User: Which surface of flavin reductase, from Pseudomonadota, does this 74-residue minibinder cover?

Target: MSESVAIDRTQFREAMARLGAAVNIVTTKGPEGDVGITVSAVCSVTDDPATVLVCINRSSRQHDIFKATGVLCVNILSHKDEELSPIFAGKDNLPMPERFARAHWTRLVTGAPVLESAAASLDCKVEQTVEVGTHTVFFCAVQAIHLGSSTSGLIYHGRAYHHLHRQPQ

Starting binder: SLEEIIEDIVKNNPEIQKLKDGESFTTEKDGYQFTILPSKEPNTFLAIVKNDEELFWFRITIDGGKIKVKEIKQ

The predicted pose of the binder on its target:
């Protein structure tokens, strides 16, 4: 077995803070209600077939529900959704129904909650999962897409939120 | 029936009754994946059962050693 390099966690987190990432809320429907968690670890994998990946911490209370239901929606946040991000990250430890009550939700094909105000939503079936260290990578086949009325974005960079807007013509 | 399979899983795996919030038990039988997790309600567990085409939810209630399994409509 080759010897692995030990990277300082603080330095790694600082590097990742400089990457700049879209902020998302990933949702599913569970037997005791809707479930959601704020995630920045989302990436397009391929467009044929349309596939994204989502990384979720295995210690999250919601992790096993996502894995068990096998469906999820990636709600790509618009600038209007900034206040939702910390709430779905666990700010004030609000019960899950109170978190969902802060916004308007609809459904597409999987039953996962779709955020009406999102810039875009990707309603997915989980095709495969891979465990890597503390996280599970969910490879998700997109079943339906909702494009929101706003193309503005919400970015997390330097441990702060930034709003992106399309330039006026 | 999926209810009978769930009852057998619970009977044969006593660690299920010791599951804490955030924990789950997963097994496969008859082409289905069964995931059992604690409910918010006392003495109650939830089963999420799936294959490639189907998804079912069940509530499991354990009272005095008696196991009751009832499907939850989605």
């Amino acid at each position: 077995m080759s010897e692995s390099v030990a990277i300082d966690r603080t330095q790694f987190r600082e590097a990742m803070a400089r990457l700049g990432a879209a902020v998302n809320i990933v949702t599913t429907k569970g037997p005791e209600g809707d479930v959601g968690i704020t995630v920045s670890a989302v990436c397009s994998v391929t467009d044929d077939p349309a596939t994204v990946l989502v990384c979720i911490n295995r210690s999250s209370r919601q992790h096993d529900i996502f894995k068990a239901t096998g469906v999820l929606c990636v709600n790509i946040l618009s600038h209007k959704d900034e206040e939702l991000s910390p709430i779905f990250a666990g700010k004030d430890n609000l019960p899950m129904p109170e978190r969902f009550a802060r916004a308007h939700w609809t459904r597409l094909v999987t039953g996962a909650p779709v955020l009406e105000s999102a810039a875009a939503s990707l309603d997915c079936k989980v095709e495969q999962t891979v465990e890597v260290g503390t996280h599970t990578v969910f490879f998700c086949a997109v079943q339906a897409i909702h494009l929101g009325s706003s193309t503005s974005g919400l970015i997390y960079h330097g441990r702060a939120y930034h709003h992106l807007h399309r330039q006026p013509q | 029936s999926l209810e009978e399979i769930i009852e057998d899983i619970v009977k044969n795996n006593p660690e299920i009754q010791k599951l804490k919030d955030g924990e789950s038990f997963t097994t496969e039988k008859d082409g289905y994946q069964f995931t059992i997790l604690p409910s918010k309600e006392p003495n109650t567990f939830l089963a999420i059962v799936k294959n490639d085409e189907e998804l079912f939810w069940f509530r499991i209630t354990i009272d005095g050693g008696k196991i009751k399994v009832k499907e939850i409509k989605q």

Model: It covers two neighbouring features of the target, the strand and loop from K29 to E32 and the helical stretch from D64 to T69. The binder's L46, I48 and W57 gather around target P31, while its K50 hydrogen-bonds to the backbone of target K67 and A68. All structures and binding effects here are computed, with no experimental test behind them.

User: Take that design as the reference, to be replaced whenever a variant beats it. Binder P38 grazes target E32, and L55 grazes target A68 and T69. Tell me whether P38K+L55D is predicted to gain or lose affinity.

Model: It loses a great deal of predicted affinity, and no reliable pose emerges. Aspartate may be costly beside those small, uncharged target residues, or losing proline may disturb the binder's second strand.

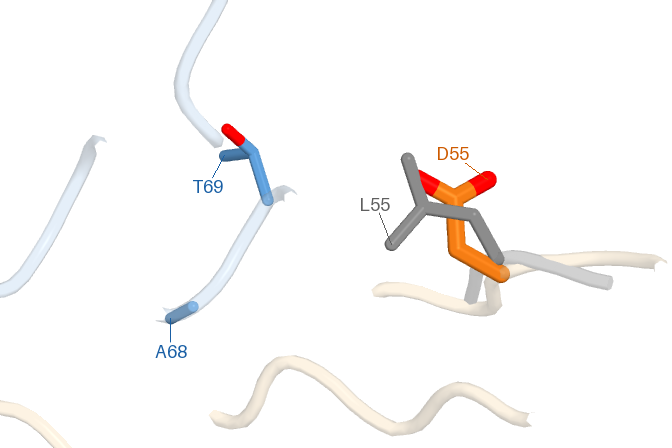
Binder L55D near target A68 and T69, overlaid on the earlier pose, with the old side chain gray, the new one orange and target residues blue. Each close-up shows one of several predicted models, with close polar atoms joined by dashes; only those that persist from model to model count as bonds in the text.

User: Binder S39 hydrogen-bonds to target E32, and D52 makes a backbone hydrogen bond with target K125. If S39D+D52E were built, would it be expected to beat the reference?

Model: Probably not; it would fall far short. The model cannot place it with confidence. Aspartate replaces a hydrogen-bond donor with a negative charge beside E32, so repulsion is plausible, though D52E may contribute.

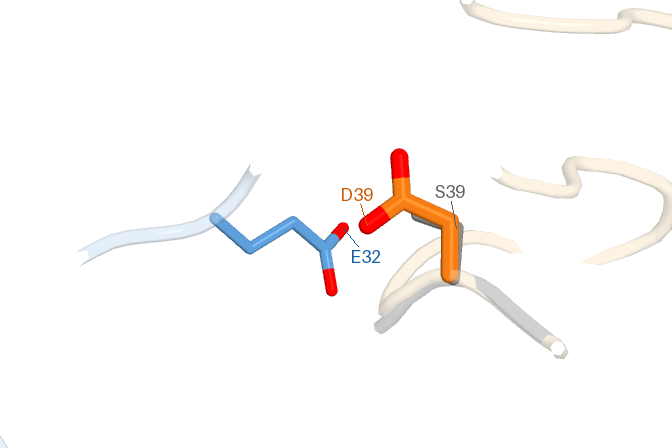
Binder S39D beside target E32, overlaid on the earlier pose.

User: Binder G22 skims target D64, while S24 hydrogen-bonds to it and rests against it. Is G22K+S24R predicted to be worse at binding than the reference?

Model: Yes, worse. K22 meets target S59, and R24 bonds to that residue's backbone and forms a salt bridge with D64. But the binder shifts, losing its S39 and K40 hydrogen bonds to target E32 and T35's contact with target A68. The new contacts apparently don't repay those losses.

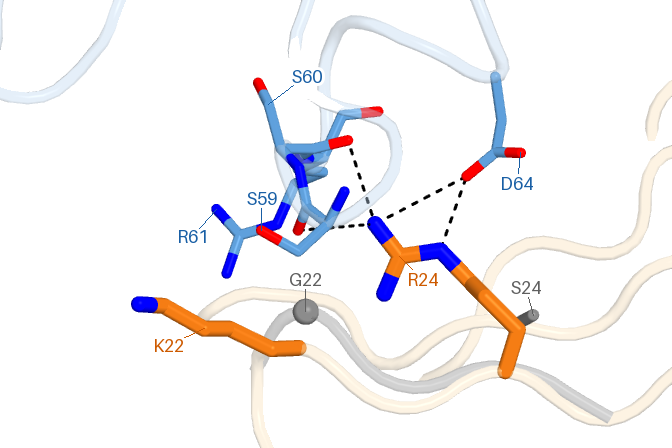
Binder S24R and G22K near target S59, R61 and D64, with the old binder overlaid on the new pose.

User: Binder Q33 brushes target K67 and A68, and W57 lies against target K29, G30 and P31. Does the model make this a worse binder after Q33E+W57F?

Model: No, it is predicted to bind better and becomes the reference. E33 stays marginal, while F57 keeps tryptophan's partners and adds target T69. Binder I48 and K50 gain contacts with the target helix, though K40 leaves target E32 and sits near the like-charged target R61. The smaller ring may seat more snugly, but neither change is tested alone.

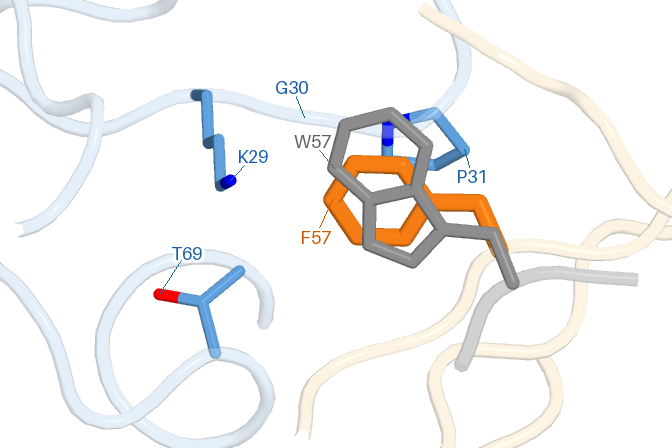
Binder W57F with target K29, G30, P31 and T69.

User: Binder L46 rests on target P31 and E32, and F57 on target K29, G30, P31 and T69. Does L46F+F57Q represent a predicted improvement in binding?

Model: No, a large regression. F46 keeps the same partners. Q57 hydrogen-bonds to the K29 backbone but packs against only G30 and P31. A flexible amide probably cannot replace a broad nonpolar ring, and F46 may be too bulky as well.

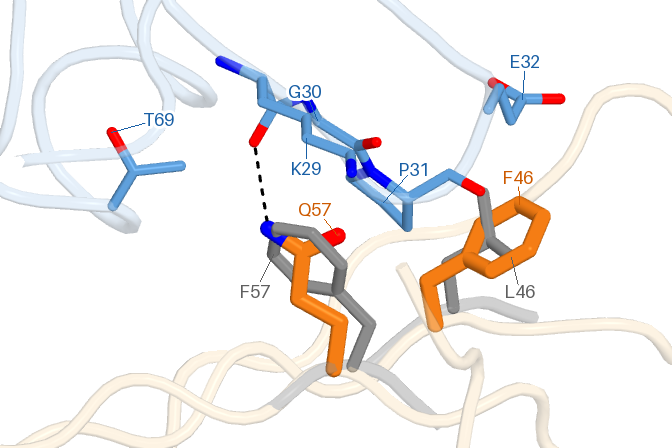
Binder F57Q and L46F with target K29 to E32 and T69.

User: Binder K50 bonds to the backbone of target K67 and A68 and lies along A68 to G70. Binder L55 touches target K29 and T69. Tell me whether K50I+L55P gains or loses affinity in the model.

Model: Predicted affinity falls sharply, with no dependable pose. Isoleucine lacks the amino group that lysine can offer to backbone carbonyls, and proline tends to disrupt a strand. Either could account for it.

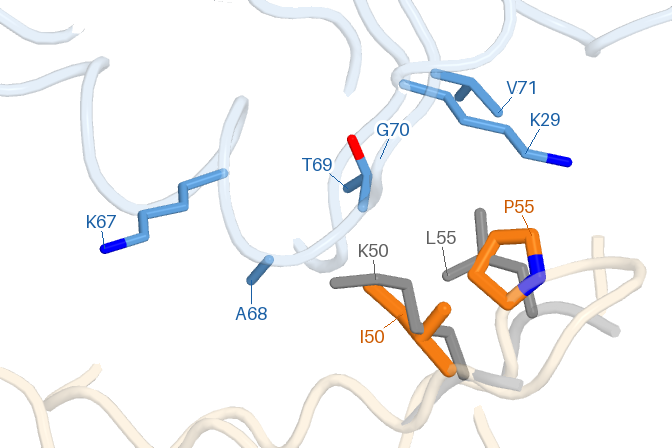
Binder K50I and L55P near target K29 and K67 to V71, overlaid on the earlier pose.

User: Binder S24 hydrogen-bonds to target D64, and K40 sits near target R61. Would S24V+K40F, if made, be expected to outdo the reference?

Model: Probably not; it would trail badly. V24 hardly reaches D64, and F40 settles against target V35, R61 and M96 in a different pose. Removing the charge repulsion apparently doesn't compensate for losing the hydrogen bond and the original arrangement.

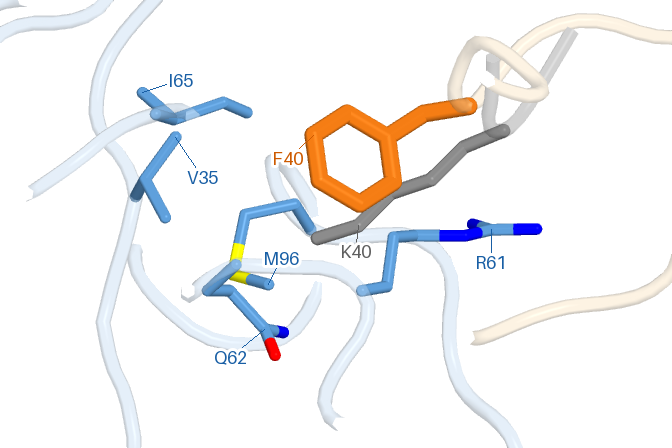
Binder K40F near target V35, R61 and M96, with the old binder overlaid on the new pose.

User: Binder E23 only grazes target D64, and binder K70 has no lasting contact with the target. Is E23K+K70S worse at binding, by prediction?

Model: No, it's predicted to be better, so both changes join the reference. Neither new residue touches the target steadily. Elsewhere, binder K40 leaves target R61 and regains its backbone hydrogen bond with target E32, and Q74 gains a hydrogen bond to target K29, while I48 and K50 each lose a contact. Removing a negative charge near D64 may help, but the contacts give no direct explanation.

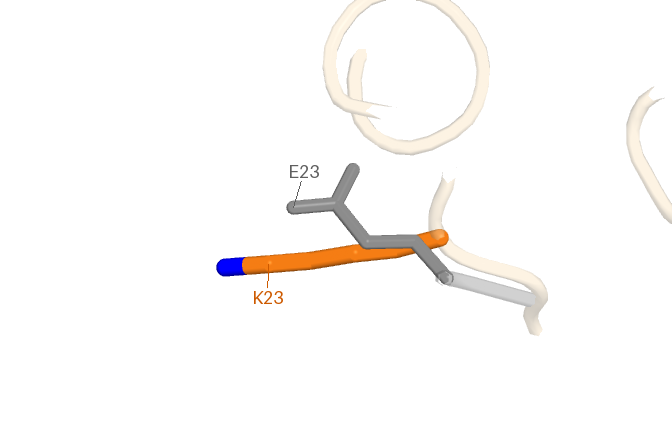
Binder E23K, with no target residue close enough to be drawn.

User: Binder S39 bonds to target E32, and F57 covers target K29 to P31 and T69. Is the binder predicted to be worse after S39T+F57L?

Model: Yes, far worse, and its placement becomes uncertain. Both changes look conservative, but threonine's extra methyl may crowd the loop, and leucine lacks the ring's flat face.

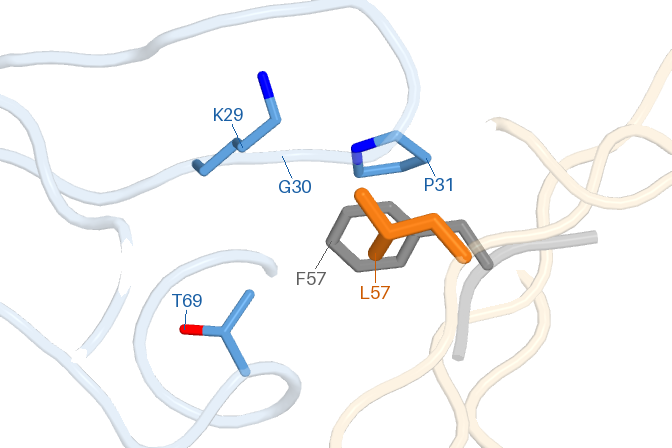
Binder F57L with target K29, G30, P31 and T69.

User: Binder I72 touches target P31, as F57 does. Does F57Y+I72V improve predicted binding?

Model: No, it is a major step back. Y57 bonds to the backbone of target K29 but loses target T69. The shorter V72 loses steady contact, and binder Q74 loses its hydrogen bond to K29. Thinner packing around P31 and an awkward hydroxyl are both possible causes.

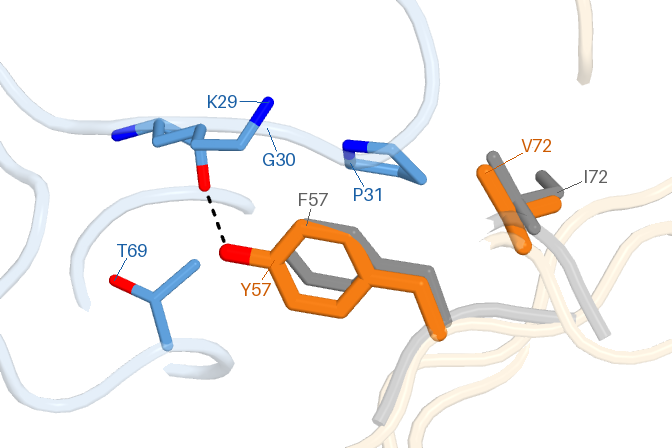
Binder F57Y and I72V with target K29, G30, P31 and T69.

User: Binder I48 sits against target P31, A68 and T69, and L55 against T69. Tell me whether I48F+L55A is expected to gain or lose affinity.

Model: It is expected to lose heavily, and no credible pose is found. I48 bridges the target's loop and helix, where a ring may not fit, while alanine probably leaves T69 less covered.

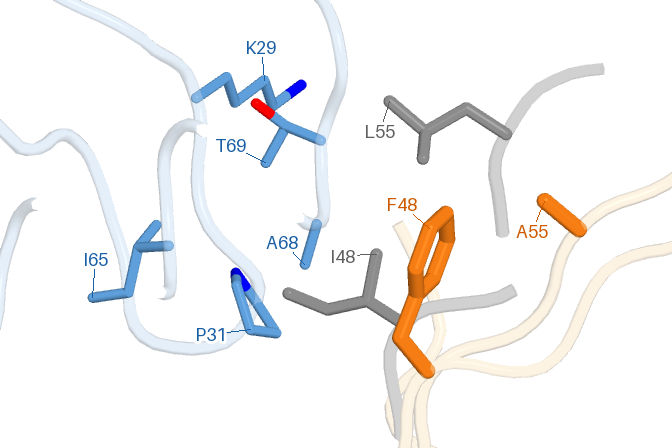
Binder I48F and L55A with target K29, P31, I65, A68 and T69.

User: Besides L55 on target T69, binder Q74 leans on target K29 and hydrogen-bonds to it. Assuming L55Q+Q74W were built, would it beat the reference?

Model: Probably not; its predicted binding is much weaker. Q55 only skims target A68 and T69, and W74 touches K29 without the hydrogen bond. The pose shifts, taking binder K40 off target E32 and K50 off T69. Each new side chain seems to offer the wrong polarity for its spot.

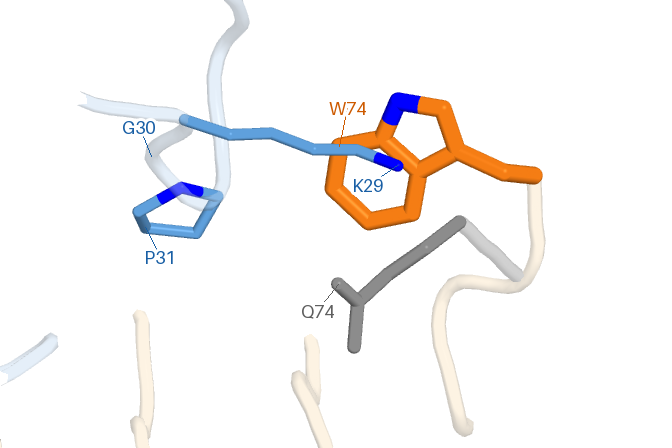
Binder Q74W with target K29, G30 and P31.

User: Back to binder L46, on target P31 and E32, and F57, on target K29 to P31 and T69. Is L46I+F57Y modelled as worse than the reference?

Model: Yes, much worse. Both positions keep their partners, and Y57 adds a bond to the K29 backbone, but binder K50 leaves T69 and I72 leaves P31. Both tyrosine variants fare poorly, which casts suspicion on the hydroxyl without isolating it.

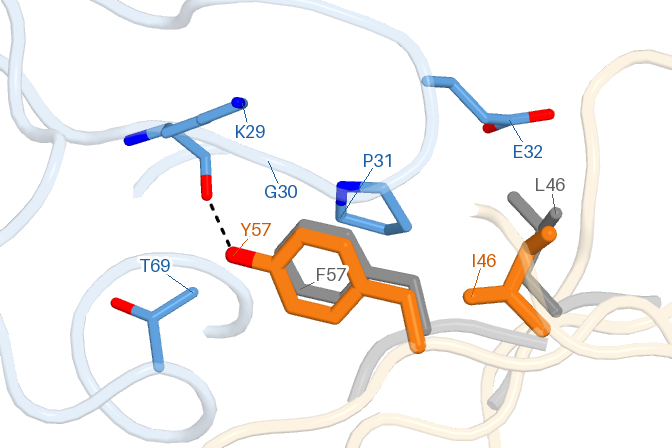
Binder F57Y and L46I with target K29 to E32 and T69.

User: Binder G22 has no steady target contact, while K50 bonds to the backbone of target K67 and A68. Does G22Q+K50F leave a worse binder in the predictions?

Model: Yes, far worse, with no trustworthy pose. Phenylalanine cannot supply lysine's hydrogen bonds, and the loop may also need glycine's flexibility.

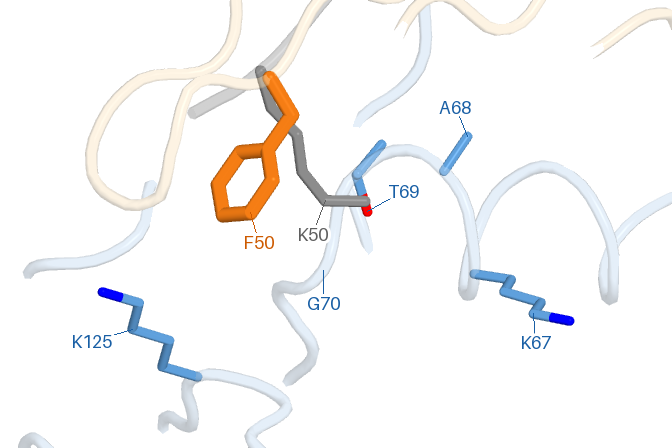
Binder K50F near target K67 to G70 and K125, overlaid on the earlier pose.

User: Binder L46 and I48 share target P31, with L46 also on E32 and I48 on A68 and T69. Is L46V+I48F a predicted improvement?

Model: No, a steep decline, and the model finds no convincing placement. Shrinking one neighbour evidently doesn't make up for enlarging the other. Both I48F variants lose their pose, consistent with limited room there, though each carries a second change.

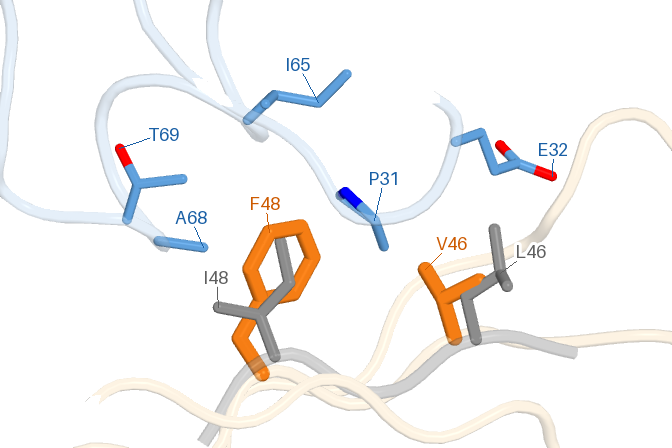
Binder I48F and L46V with target P31, E32, I65, A68 and T69.

User: With binder L46 on target P31 and E32, and K50 bonded to the target helix backbone, tell me whether L46Y+K50E gains or loses predicted affinity.

Model: It loses a lot, and no pose is well supported. Glutamate would bring negative charge toward carbonyl oxygens that suit a donor, and tyrosine may crowd P31.

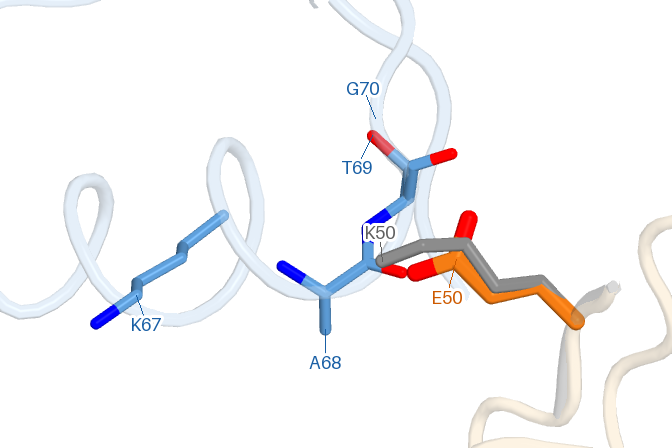
Binder K50E near target K67 to G70, overlaid on the earlier pose.

User: Binder L46 adjoins the acidic target E32, and Q74 bonds to target K29. Would L46R+Q74M be expected to beat the reference?

Model: Probably not; it would fall well behind. R46 keeps its packing and forms a salt bridge with E32, but binder K40 stops packing there, and M74 touches K29 without a hydrogen bond. The salt bridge may not offset that loss and the cost of a charge beside target P31.

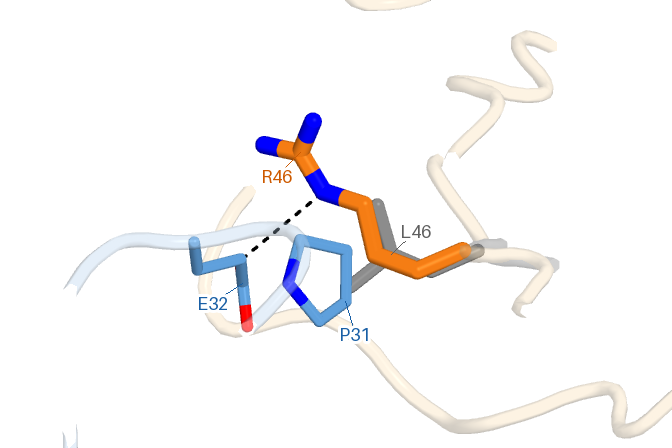
Binder L46R with target P31 and E32.

User: Binder L46 covers target P31 and E32, and K50 runs along target A68 and T69, bonding to the helix backbone. Is L46M+K50V predicted to bind worse?

Model: Yes, far worse, without a reliable pose. Methionine is a fairly mild substitute, so valine's inability to make lysine's bonds is the likelier cause. Every variant replacing K50 loses its pose, though always alongside another change.

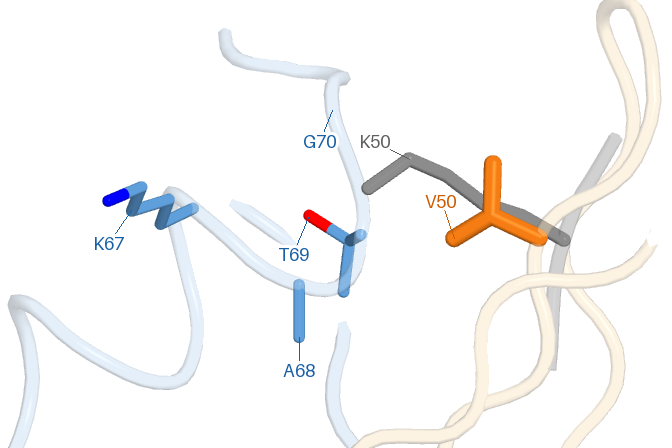
Binder K50V near target K67 to G70, overlaid on the earlier pose.

User: Which design comes out best overall, and what does this target want from a binder?

Model: The best carries E23K+Q33E+W57F+K70S. It has a confidently modelled interface and is predicted to bind far better than the start.

Final binder: SLEEIIEDIVKNNPEIQKLKDGKSFTTEKDGYEFTILPSKEPNTFLAIVKNDEELFFFRITIDGGKIKVSEIKQ

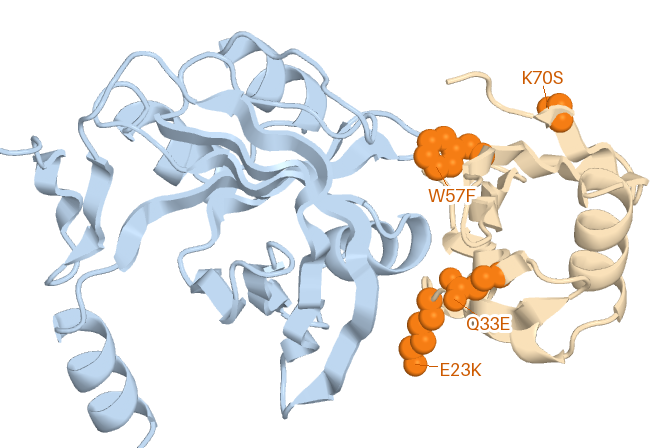
The whole final complex, with the target pale blue, the binder pale orange and side chains that differ from the start as orange spheres.

The predictions favor a closely fitted nonpolar patch over target P31, A68 and T69: binder leucines at 46 and 55, isoleucines at 48 and 72, and phenylalanine at 57. Around it they favor hydrogen bonds, from binder K50 to the backbone of target K67 and A68, from the small S24 and S39 to target D64 and E32, and from Q74 to target K29.

They disfavor extra bulk at binder 48, polar groups at 55 or 57, acids facing target E32 or the helix carbonyls, and new salt bridges that cost existing contacts. Because every variant pairs two changes, these preferences for individual positions remain inferences.